# Shaping an antibody against Hfq

The starting design is an antibody Fv that sits across the helix and neighbouring strands of Hfq, a bacterial RNA-binding protein. Every structure and outcome here is a computed prediction, and none was measured in an experiment.

Target: MAKSQINVQDQFLNKVRKEKIWVNVQLTTGKELEGYITSFDNFSLILKSSTDQLIYKHAISCISPYDKTGKFQTFEEKPGT

Starting design: VH: EVQLLESGGGLVQPGGSLRLSCAASGFTFRISTMSWVRQAPGKGLEWVSTINASGRFTYYADSVQGRFTISRDNSKNTLYLQMNSLRAEDTAVYYCAKFIFLFSPDKRDYWGQGTLVTVSS VL: QSVLTQPPSASGTPGQRVTISCSGSSSKTENLVFSWYQQLPGTAPKLLIYSNNNRASGVPDRFSGSKSGTSASLAISGLRSEDEADYYCQGLDIFTWRHVFGGGTKLTVL

Co-folded model of the target and the binder:
Amino acid sequence: MAKSQINVQDQFLNKVRKEKIWVNVQLTTGKELEGYITSFDNFSLILKSSTDQLIYKHAISCISPYDKTGKFQTFEEKPGT
Amino acid sequence: EVQLLESGGGLVQPGGSLRLSCAASGFTFRISTMSWVRQAPGKGLEWVSTINASGRFTYYADSVQGRFTISRDNSKNTLYLQMNSLRAEDTAVYYCAKFIFLFSPDKRDYWGQGTLVTVSS
Amino acid sequence: QSVLTQPPSASGTPGQRVTISCSGSSSKTENLVFSWYQQLPGTAPKLLIYSNNNRASGVPDRFSGSKSGTSASLAISGLRSEDEADYYCQGLDIFTWRHVFGGGTKLTVL
Repeated sequence: MAKSQINVQDQFLNKVRKEKIWVNVQLTTGKELEGYITSFDNFSLILKSSTDQLIYKHAISCISPYDKTGKFQTFEEKPGT
Repeated sequence: EVQLLESGGGLVQPGGSLRLSCAASGFTFRISTMSWVRQAPGKGLEWVSTINASGRFTYYADSVQGRFTISRDNSKNTLYLQMNSLRAEDTAVYYCAKFIFLFSPDKRDYWGQGTLVTVSS
Repeated sequence: QSVLTQPPSASGTPGQRVTISCSGSSSKTENLVFSWYQQLPGTAPKLLIYSNNNRASGVPDRFSGSKSGTSASLAISGLRSEDEADYYCQGLDIFTWRHVFGGGTKLTVL
């Protein structure tokens, strides 16, 4: 009947962006990148660390947020090891 | 053809340990998030643990936290579950599973047929 | 006890529509993304619905899922005898990656 008005990917991406949650992005090649998601559209997202990277969604296999207890890193700090 | 084949189940006394293995084939294991799910005889499904593709992120149900350890060896396409300090309530068929996650390019789930773990004295 | 509550049983006759509920009861269930599984006797579960309302590959369009607030629903239209099975809802918290299954519903086709 009606198509979904809220995409689950967008729900996830919006929340990690708004709450400035440090994420691990695994690419379909197996390469891992880390940073904050600062913006996204239907096809891509921007991952910010020391530099900004444009990543197309079709190249992503997994995004894992850090700090399951709710602690957040600011843009000026990275998550602890 | 996708296959997930669990092994390592058996009879063990309370307080004992077992290590389960799950051999994967027919899909790209190294980029897949993997999970263990258990089902006690005659009971419902219970999620046990999840591990991301690289093995860097692990997640556990409260009932097994601190006793079970999920791991993987991507060079062998194998998922593991180390179970320590086993209790009677851990008796179940243990399934190896790949769920669909938000960004997974593969829109199929995969389940093994399970391996039975019996904890009794 | 699961934080997701399903009725223990449901029934219908061939051709009818049956709905199976999956109710979350707290703020802990507010962020769940729902999936639905069918389990035939002696077999591993089979995915029917993921991400609240998407059918898995090969699942007939007479199966549909929905979410409202903290609750999810599986609907089976045009009920057939082969639909007799156990049905489980599953919630994934997309921020903690913790999963929870409902207690399951045994569907009987009369």

Numbering is sequential along each chain. Heavy-chain Leu102 and Phe103 meet a hydrophobic patch around Hfq Phe12, while light-chain Val33, Ile94 and Phe95 line the helix. Heavy-chain Phe57 and light-chain Trp97 cover the strand surface around Hfq Ser64, and heavy-chain Arg56 forms salt bridges with Hfq Glu32 and Glu34.

## Across the helix and strands

What happens with heavy-chain I31Y and Y59E plus light-chain N53Q?

The variant underperforms the starting design, our reference, in silico. All three original residues only graze Hfq: Ile31 around its Thr28, Tyr59 at Ser64 and Pro65, and Asn53 at Ser4. The variant cannot be placed reliably, and these faint contacts do not explain the loss.

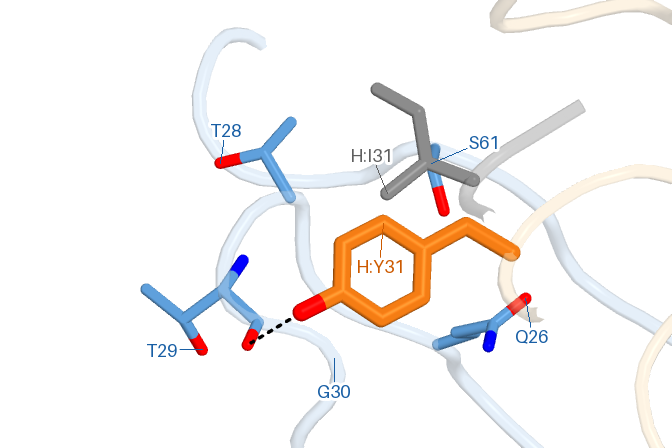
Heavy-chain I31Y near Hfq Gln26, Thr28 and Ser61, with the old side chain gray, the new one orange and target residues blue. Throughout, dashed lines are the polar contacts of just the one model drawn; the text goes by what most predictions agree on, which may be fewer bonds.

How do heavy-chain S54K and F103V fare with light-chain N53Y?

Together they underperform in silico, leaving the binding position uncertain. In the reference, Ser54 hydrogen-bonds to Hfq Glu32, Asn53 brushes its Ser4, and Phe103 nestles among its Gln9, Phe12, Leu13, Ile60 and Ile63. Valine may be too short to fill that mostly hydrophobic site, though the other swaps could contribute.

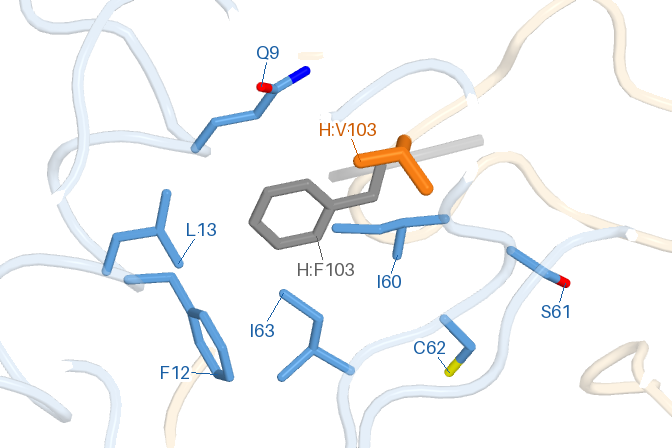
Heavy-chain F103V among Hfq Gln9, Phe12, Leu13, Ile60 and Ile63.

What comes of heavy-chain L102F, S104P and K107S?

The computed result is about level, so the reference stays. Phe102 keeps leucine's contacts with Hfq Val8 and Phe12 and its backbone hydrogen bond to Gln9, which it now also leans against. Pro104 rests on Hfq Ser61, which serine only skimmed, and position 107 makes no lasting contact either way. Losses may offset these gains: heavy-chain Phe103, heavy-chain Pro105 and light-chain Trp97 release Hfq Phe12, Ser61 and Ser64, respectively.

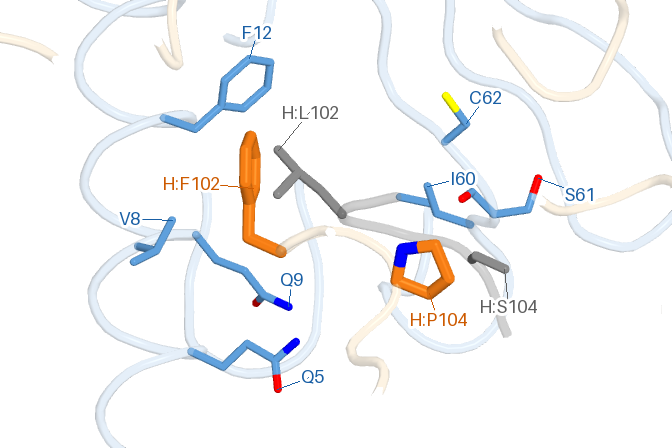
Heavy-chain L102F and S104P beside Hfq Val8, Gln9, Phe12 and Ser61.

What if heavy-chain Y59E is paired with light-chain F95V?

The pair underperforms in silico and yields no dependable pose. Phe95 lies against Hfq Lys15 and Val16, where valine would offer less surface. Glutamate would put a charge where Tyr59 grazes Hfq Ser64 and Pro65. Either swap could be responsible.

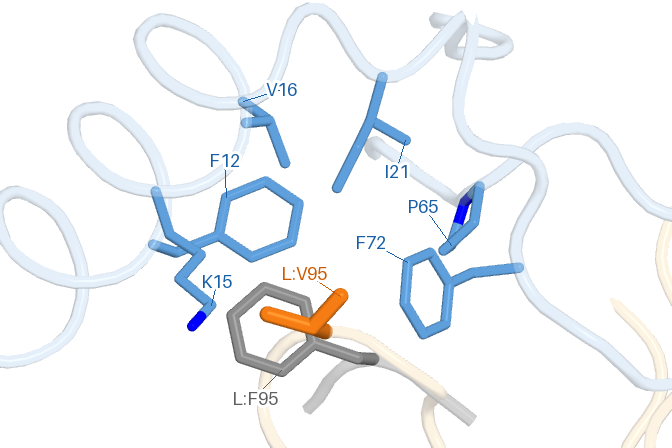
Light-chain F95V near Hfq Phe12, Lys15 and Val16.

How does the design respond to heavy-chain T33R and L102R with light-chain F95H?

In silico it underperforms, and its placement is unclear. Thr33 lightly touches Hfq Cys62, while Leu102 covers Hfq Val8 and Phe12, and Phe95 covers its Lys15 and Val16. Charged or polar groups are costly to strip of water, so they probably suit these greasy surfaces poorly.

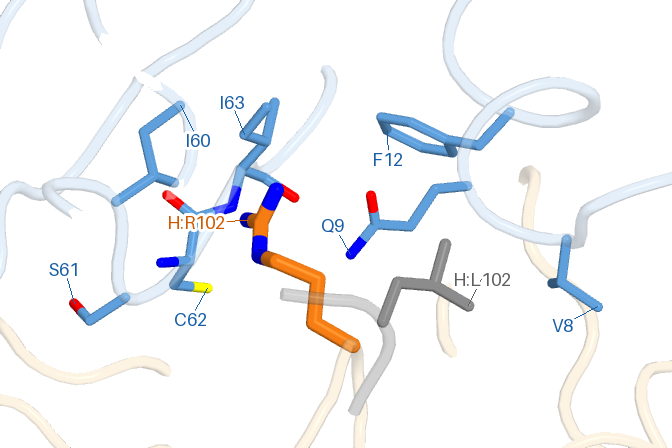
Heavy-chain L102R, laid onto the earlier design's pose, near Hfq Val8, Gln9 and Phe12.

## The loops around the hydrophobic patch

What do heavy-chain F57Y and light-chain S51G and I94F do?

They roughly match the reference in silico and are not kept. Tyr57 preserves the ring's contacts with Hfq Asn24, Ser64 and Tyr66, adding Pro65 and a hydrogen bond to Glu34. Phe94 reaches Hfq Val8 as well as Gln11 and Phe12, while Gly51 gives up a faint touch on Val8. Neighbouring heavy-chain residues gain contacts, but Arg56 loses its hydrogen bond to Hfq Tyr66. Extra contacts need not improve predicted binding.

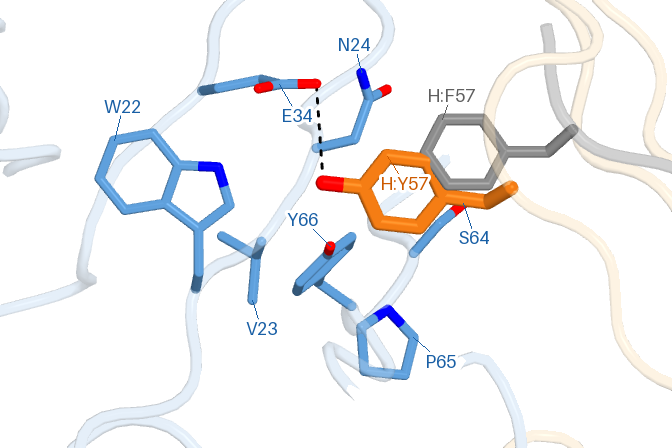
Heavy-chain F57Y beside Hfq Asn24, Glu34, Ser64, Pro65 and Tyr66.

What does heavy-chain I31V do alone?

It makes little difference in silico, and the reference stands. Valine, one carbon smaller, skims Hfq Gln26, Thr28, Gly30 and Ser61 just as isoleucine does. Light-chain Phe95 and Thr96 pick up Hfq Phe72 without evident benefit.

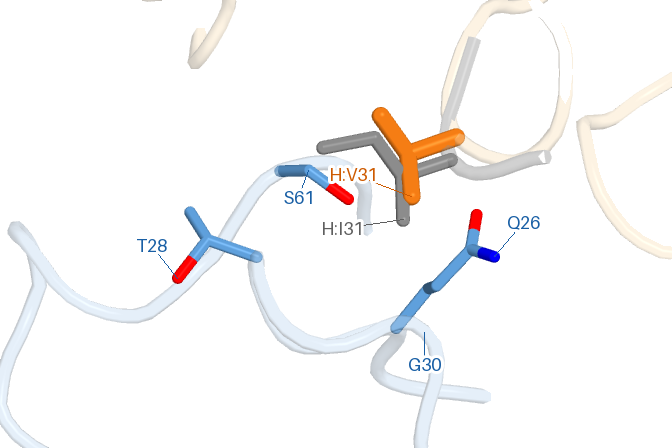
Heavy-chain I31V near Hfq Gln26, Thr28, Gly30 and Ser61.

What does light-chain W97F do alone?

It outperforms in silico by a wide margin and becomes the reference. Tryptophan presses against Hfq Cys62, Ser64 and Pro65, whereas phenylalanine merely brushes Ile63. The new contacts lie elsewhere: heavy-chain Ile31 settles on Hfq Thr28, light-chain Ser51 meets Hfq Gln5, and light-chain Asn54 hydrogen-bonds to Hfq Ser4. The smaller ring may let the whole antibody seat more closely.

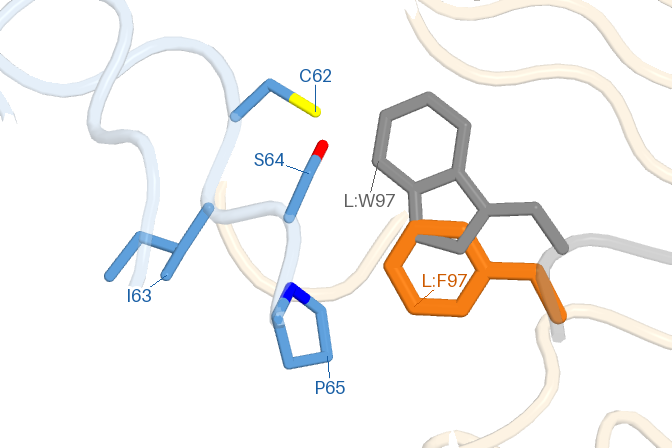
Light-chain W97F beside Hfq Cys62, Ile63, Ser64 and Pro65.

## CDR-H3 and its surroundings

What follows from heavy-chain N52L and I100V with light-chain N31D?

This variant underperforms heavily in silico, with no trustworthy pose. The original contacts are all marginal: Asn52 with Hfq Cys62 and Ser64, Ile100 with its Gln5, and Asn31 with its Gln11. They do not account for so large a drop.

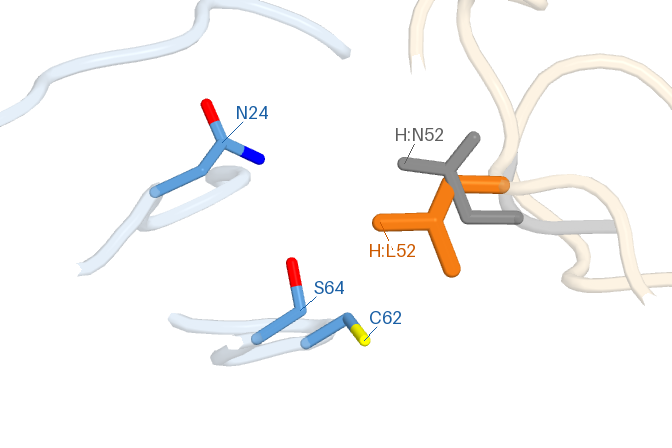
Heavy-chain N52L near Hfq Asn24, Cys62 and Ser64.

What follows from heavy-chain F101E and S104D?

The variant outperforms the reference in silico, and both swaps carry forward. Glu101 retains phenylalanine's backbone hydrogen bond to Hfq Gln5, which needs no aromatic ring, and Asp104 loses serine's light touch on Hfq Ser61. Elsewhere, heavy-chain Phe57 gains Hfq Gln73, while heavy-chain Arg56 and light-chain Phe95 let go of Hfq Tyr66 and Phe72, respectively. These shifts leave the gain unexplained.

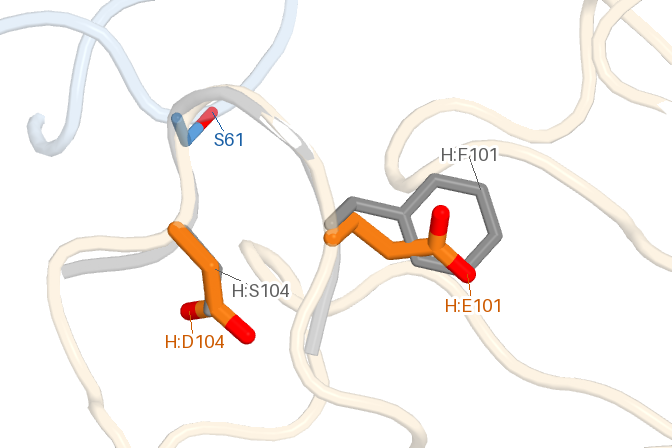
Heavy-chain F101E and S104D with Hfq Ser61.

## CDR-H2 and the interface rim

How do heavy-chain R56W and F57W fare?

They underperform by a large margin in silico. Tryptophan cannot replace Arg56's salt bridges to Hfq Glu32 and Glu34. A second bulky ring may also crowd the surface that Phe57 occupies around Hfq Asn24, Ser64 and Tyr66, although no reliable pose is available to check this.

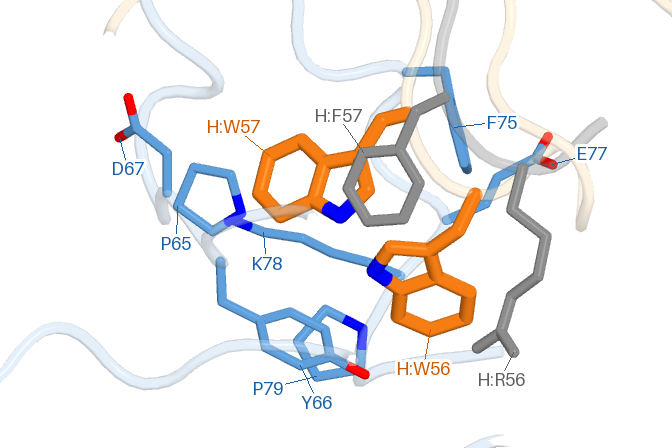
Heavy-chain R56W and F57W with Hfq Pro65, Tyr66, Asp67 and Phe75.

What happens with heavy-chain T58I plus light-chain N31D and N54L?

In silico the trio outperforms the reference and replaces it. Leu54 trades asparagine's hydrogen bond to Hfq Ser4 for broader packing against Ala2, Ser4 and Gln5. Asp31 comes just within reach of Hfq Gln11 and Lys15, whose charge may attract it, while position 58 still has no lasting contact. Heavy-chain Arg56 regains Hfq Tyr66, though some other contacts with Hfq Gln5 and Gln73 lapse. Leucine's packing is a plausible contributor, but no swap is isolated, and N31D also appeared in a variant that fell far behind.

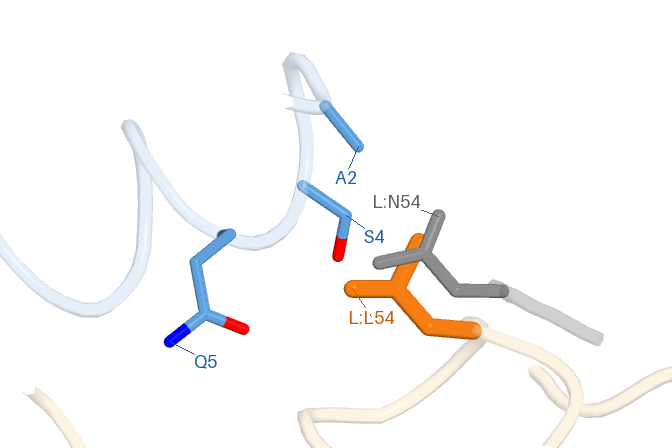
Light-chain N54L beside Hfq Ala2, Ser4 and Gln5.

What about heavy-chain I31T and F57L with light-chain F95V?

That combination underperforms in silico. Thr31 loses isoleucine's backbone hydrogen bond to Hfq Gln26 and its snug fit on Thr28. Val95 keeps Hfq Lys15 but no longer reaches Phe12. Leu57 touches the same residues as phenylalanine, though neighbouring Arg56 loses its bond to Hfq Tyr66. Smaller side chains probably cover these surfaces less well, despite new light-chain contacts with Hfq Lys15 and Ser64.

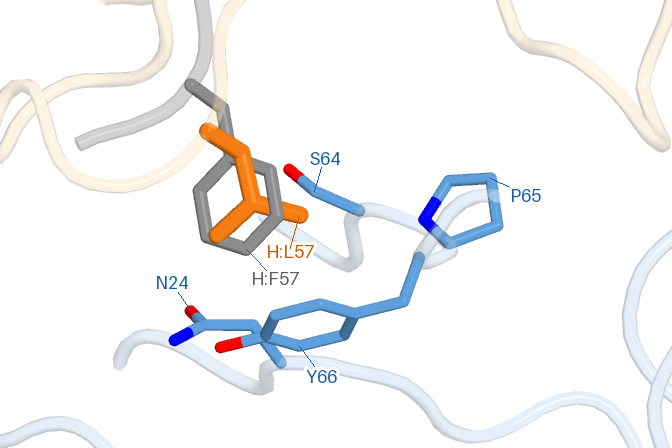
Heavy-chain F57L beside Hfq Asn24, Ser64, Pro65 and Tyr66.

What is the effect of heavy-chain R30H?

The prediction is essentially unchanged, and arginine stays. Its hydrogen bond to the backbone of Hfq Thr29 gives way to histidine's glancing contact with Gln26 and Thr29, suggesting that the bond contributes little.

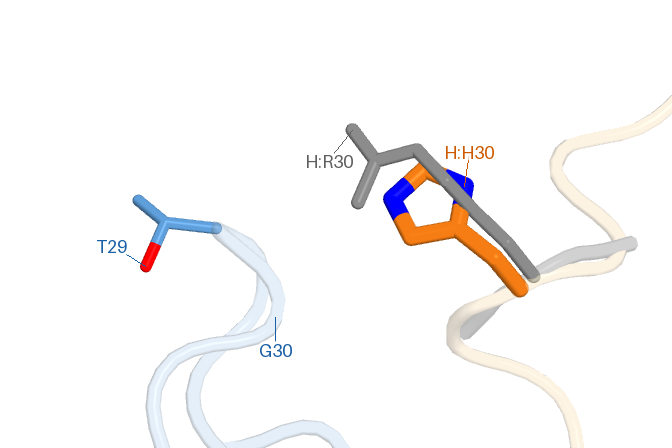
Heavy-chain R30H near Hfq Thr29 and Gly30.

What results from heavy-chain S54T, R56Y and Y59V?

The variant greatly underperforms the reference in silico. Tyr56 only grazes Hfq Phe72, forfeiting the salt bridges to Glu32 and Glu34 and the hydrogen bond to Tyr66. Thr54 touches Hfq Glu32 without serine's hydrogen bond, Val59 loses a faint contact with Hfq Ser64, and heavy-chain Phe57 slips off Hfq Asn24 and Tyr66. Both variants lacking Arg56 fall far behind, which suggests its charge pairing matters, although neither changes it alone.

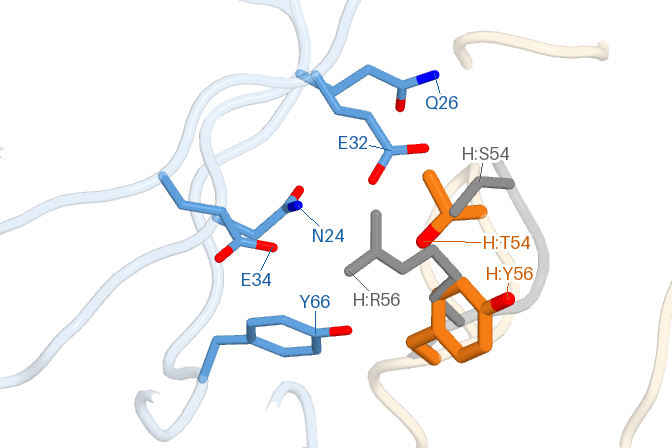
Heavy-chain R56Y and S54T near Hfq Asn24, Glu32, Glu34 and Tyr66.

## The whole interface

The best design carries heavy-chain T58I, F101E and S104D with light-chain N31D, N54L and W97F. It far outperforms the starting design in silico, and its interface is modelled with confidence.

Final design: VH: EVQLLESGGGLVQPGGSLRLSCAASGFTFRISTMSWVRQAPGKGLEWVSTINASGRFIYYADSVQGRFTISRDNSKNTLYLQMNSLRAEDTAVYYCAKFIELFDPDKRDYWGQGTLVTVSS VL: QSVLTQPPSASGTPGQRVTISCSGSSSKTEDLVFSWYQQLPGTAPKLLIYSNNLRASGVPDRFSGSKSGTSASLAISGLRSEDEADYYCQGLDIFTFRHVFGGGTKLTVL

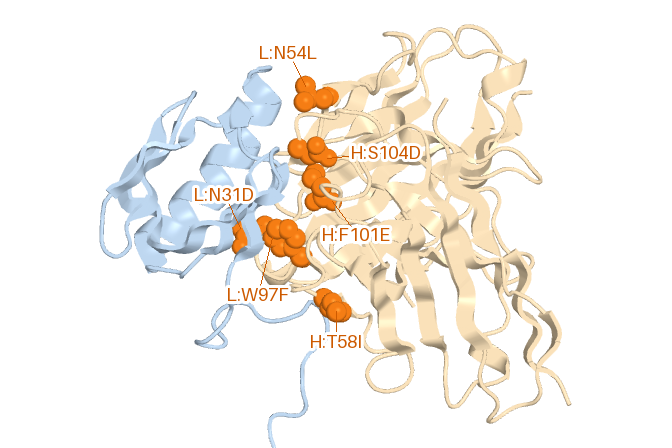
The final complex, with Hfq pale blue, the binder pale orange and side chains that differ from the start as orange spheres.

The predictions favor hydrophobic cover around Hfq Phe12: leucine or phenylalanine at heavy-chain 102, and phenylalanine at heavy-chain 103 and light-chain 95, supported by light-chain Val33 and Ile94. On the strands, they favor heavy-chain Arg56 facing Hfq Glu32 and Glu34, flanked by hydrogen-bonding Ser54 and a phenylalanine or tyrosine at 57.

The clearest single preference is for phenylalanine over tryptophan at light-chain 97. Leucine at light-chain 54, against Hfq's N-terminus, and acidic residues at heavy-chain 101 and 104 are favored only as parts of combinations.

With the same caution about grouped swaps, the predictions argue against aromatic replacements for heavy-chain Arg56, valine in place of heavy-chain Phe103 or light-chain Phe95, and arginine on the hydrophobic patch.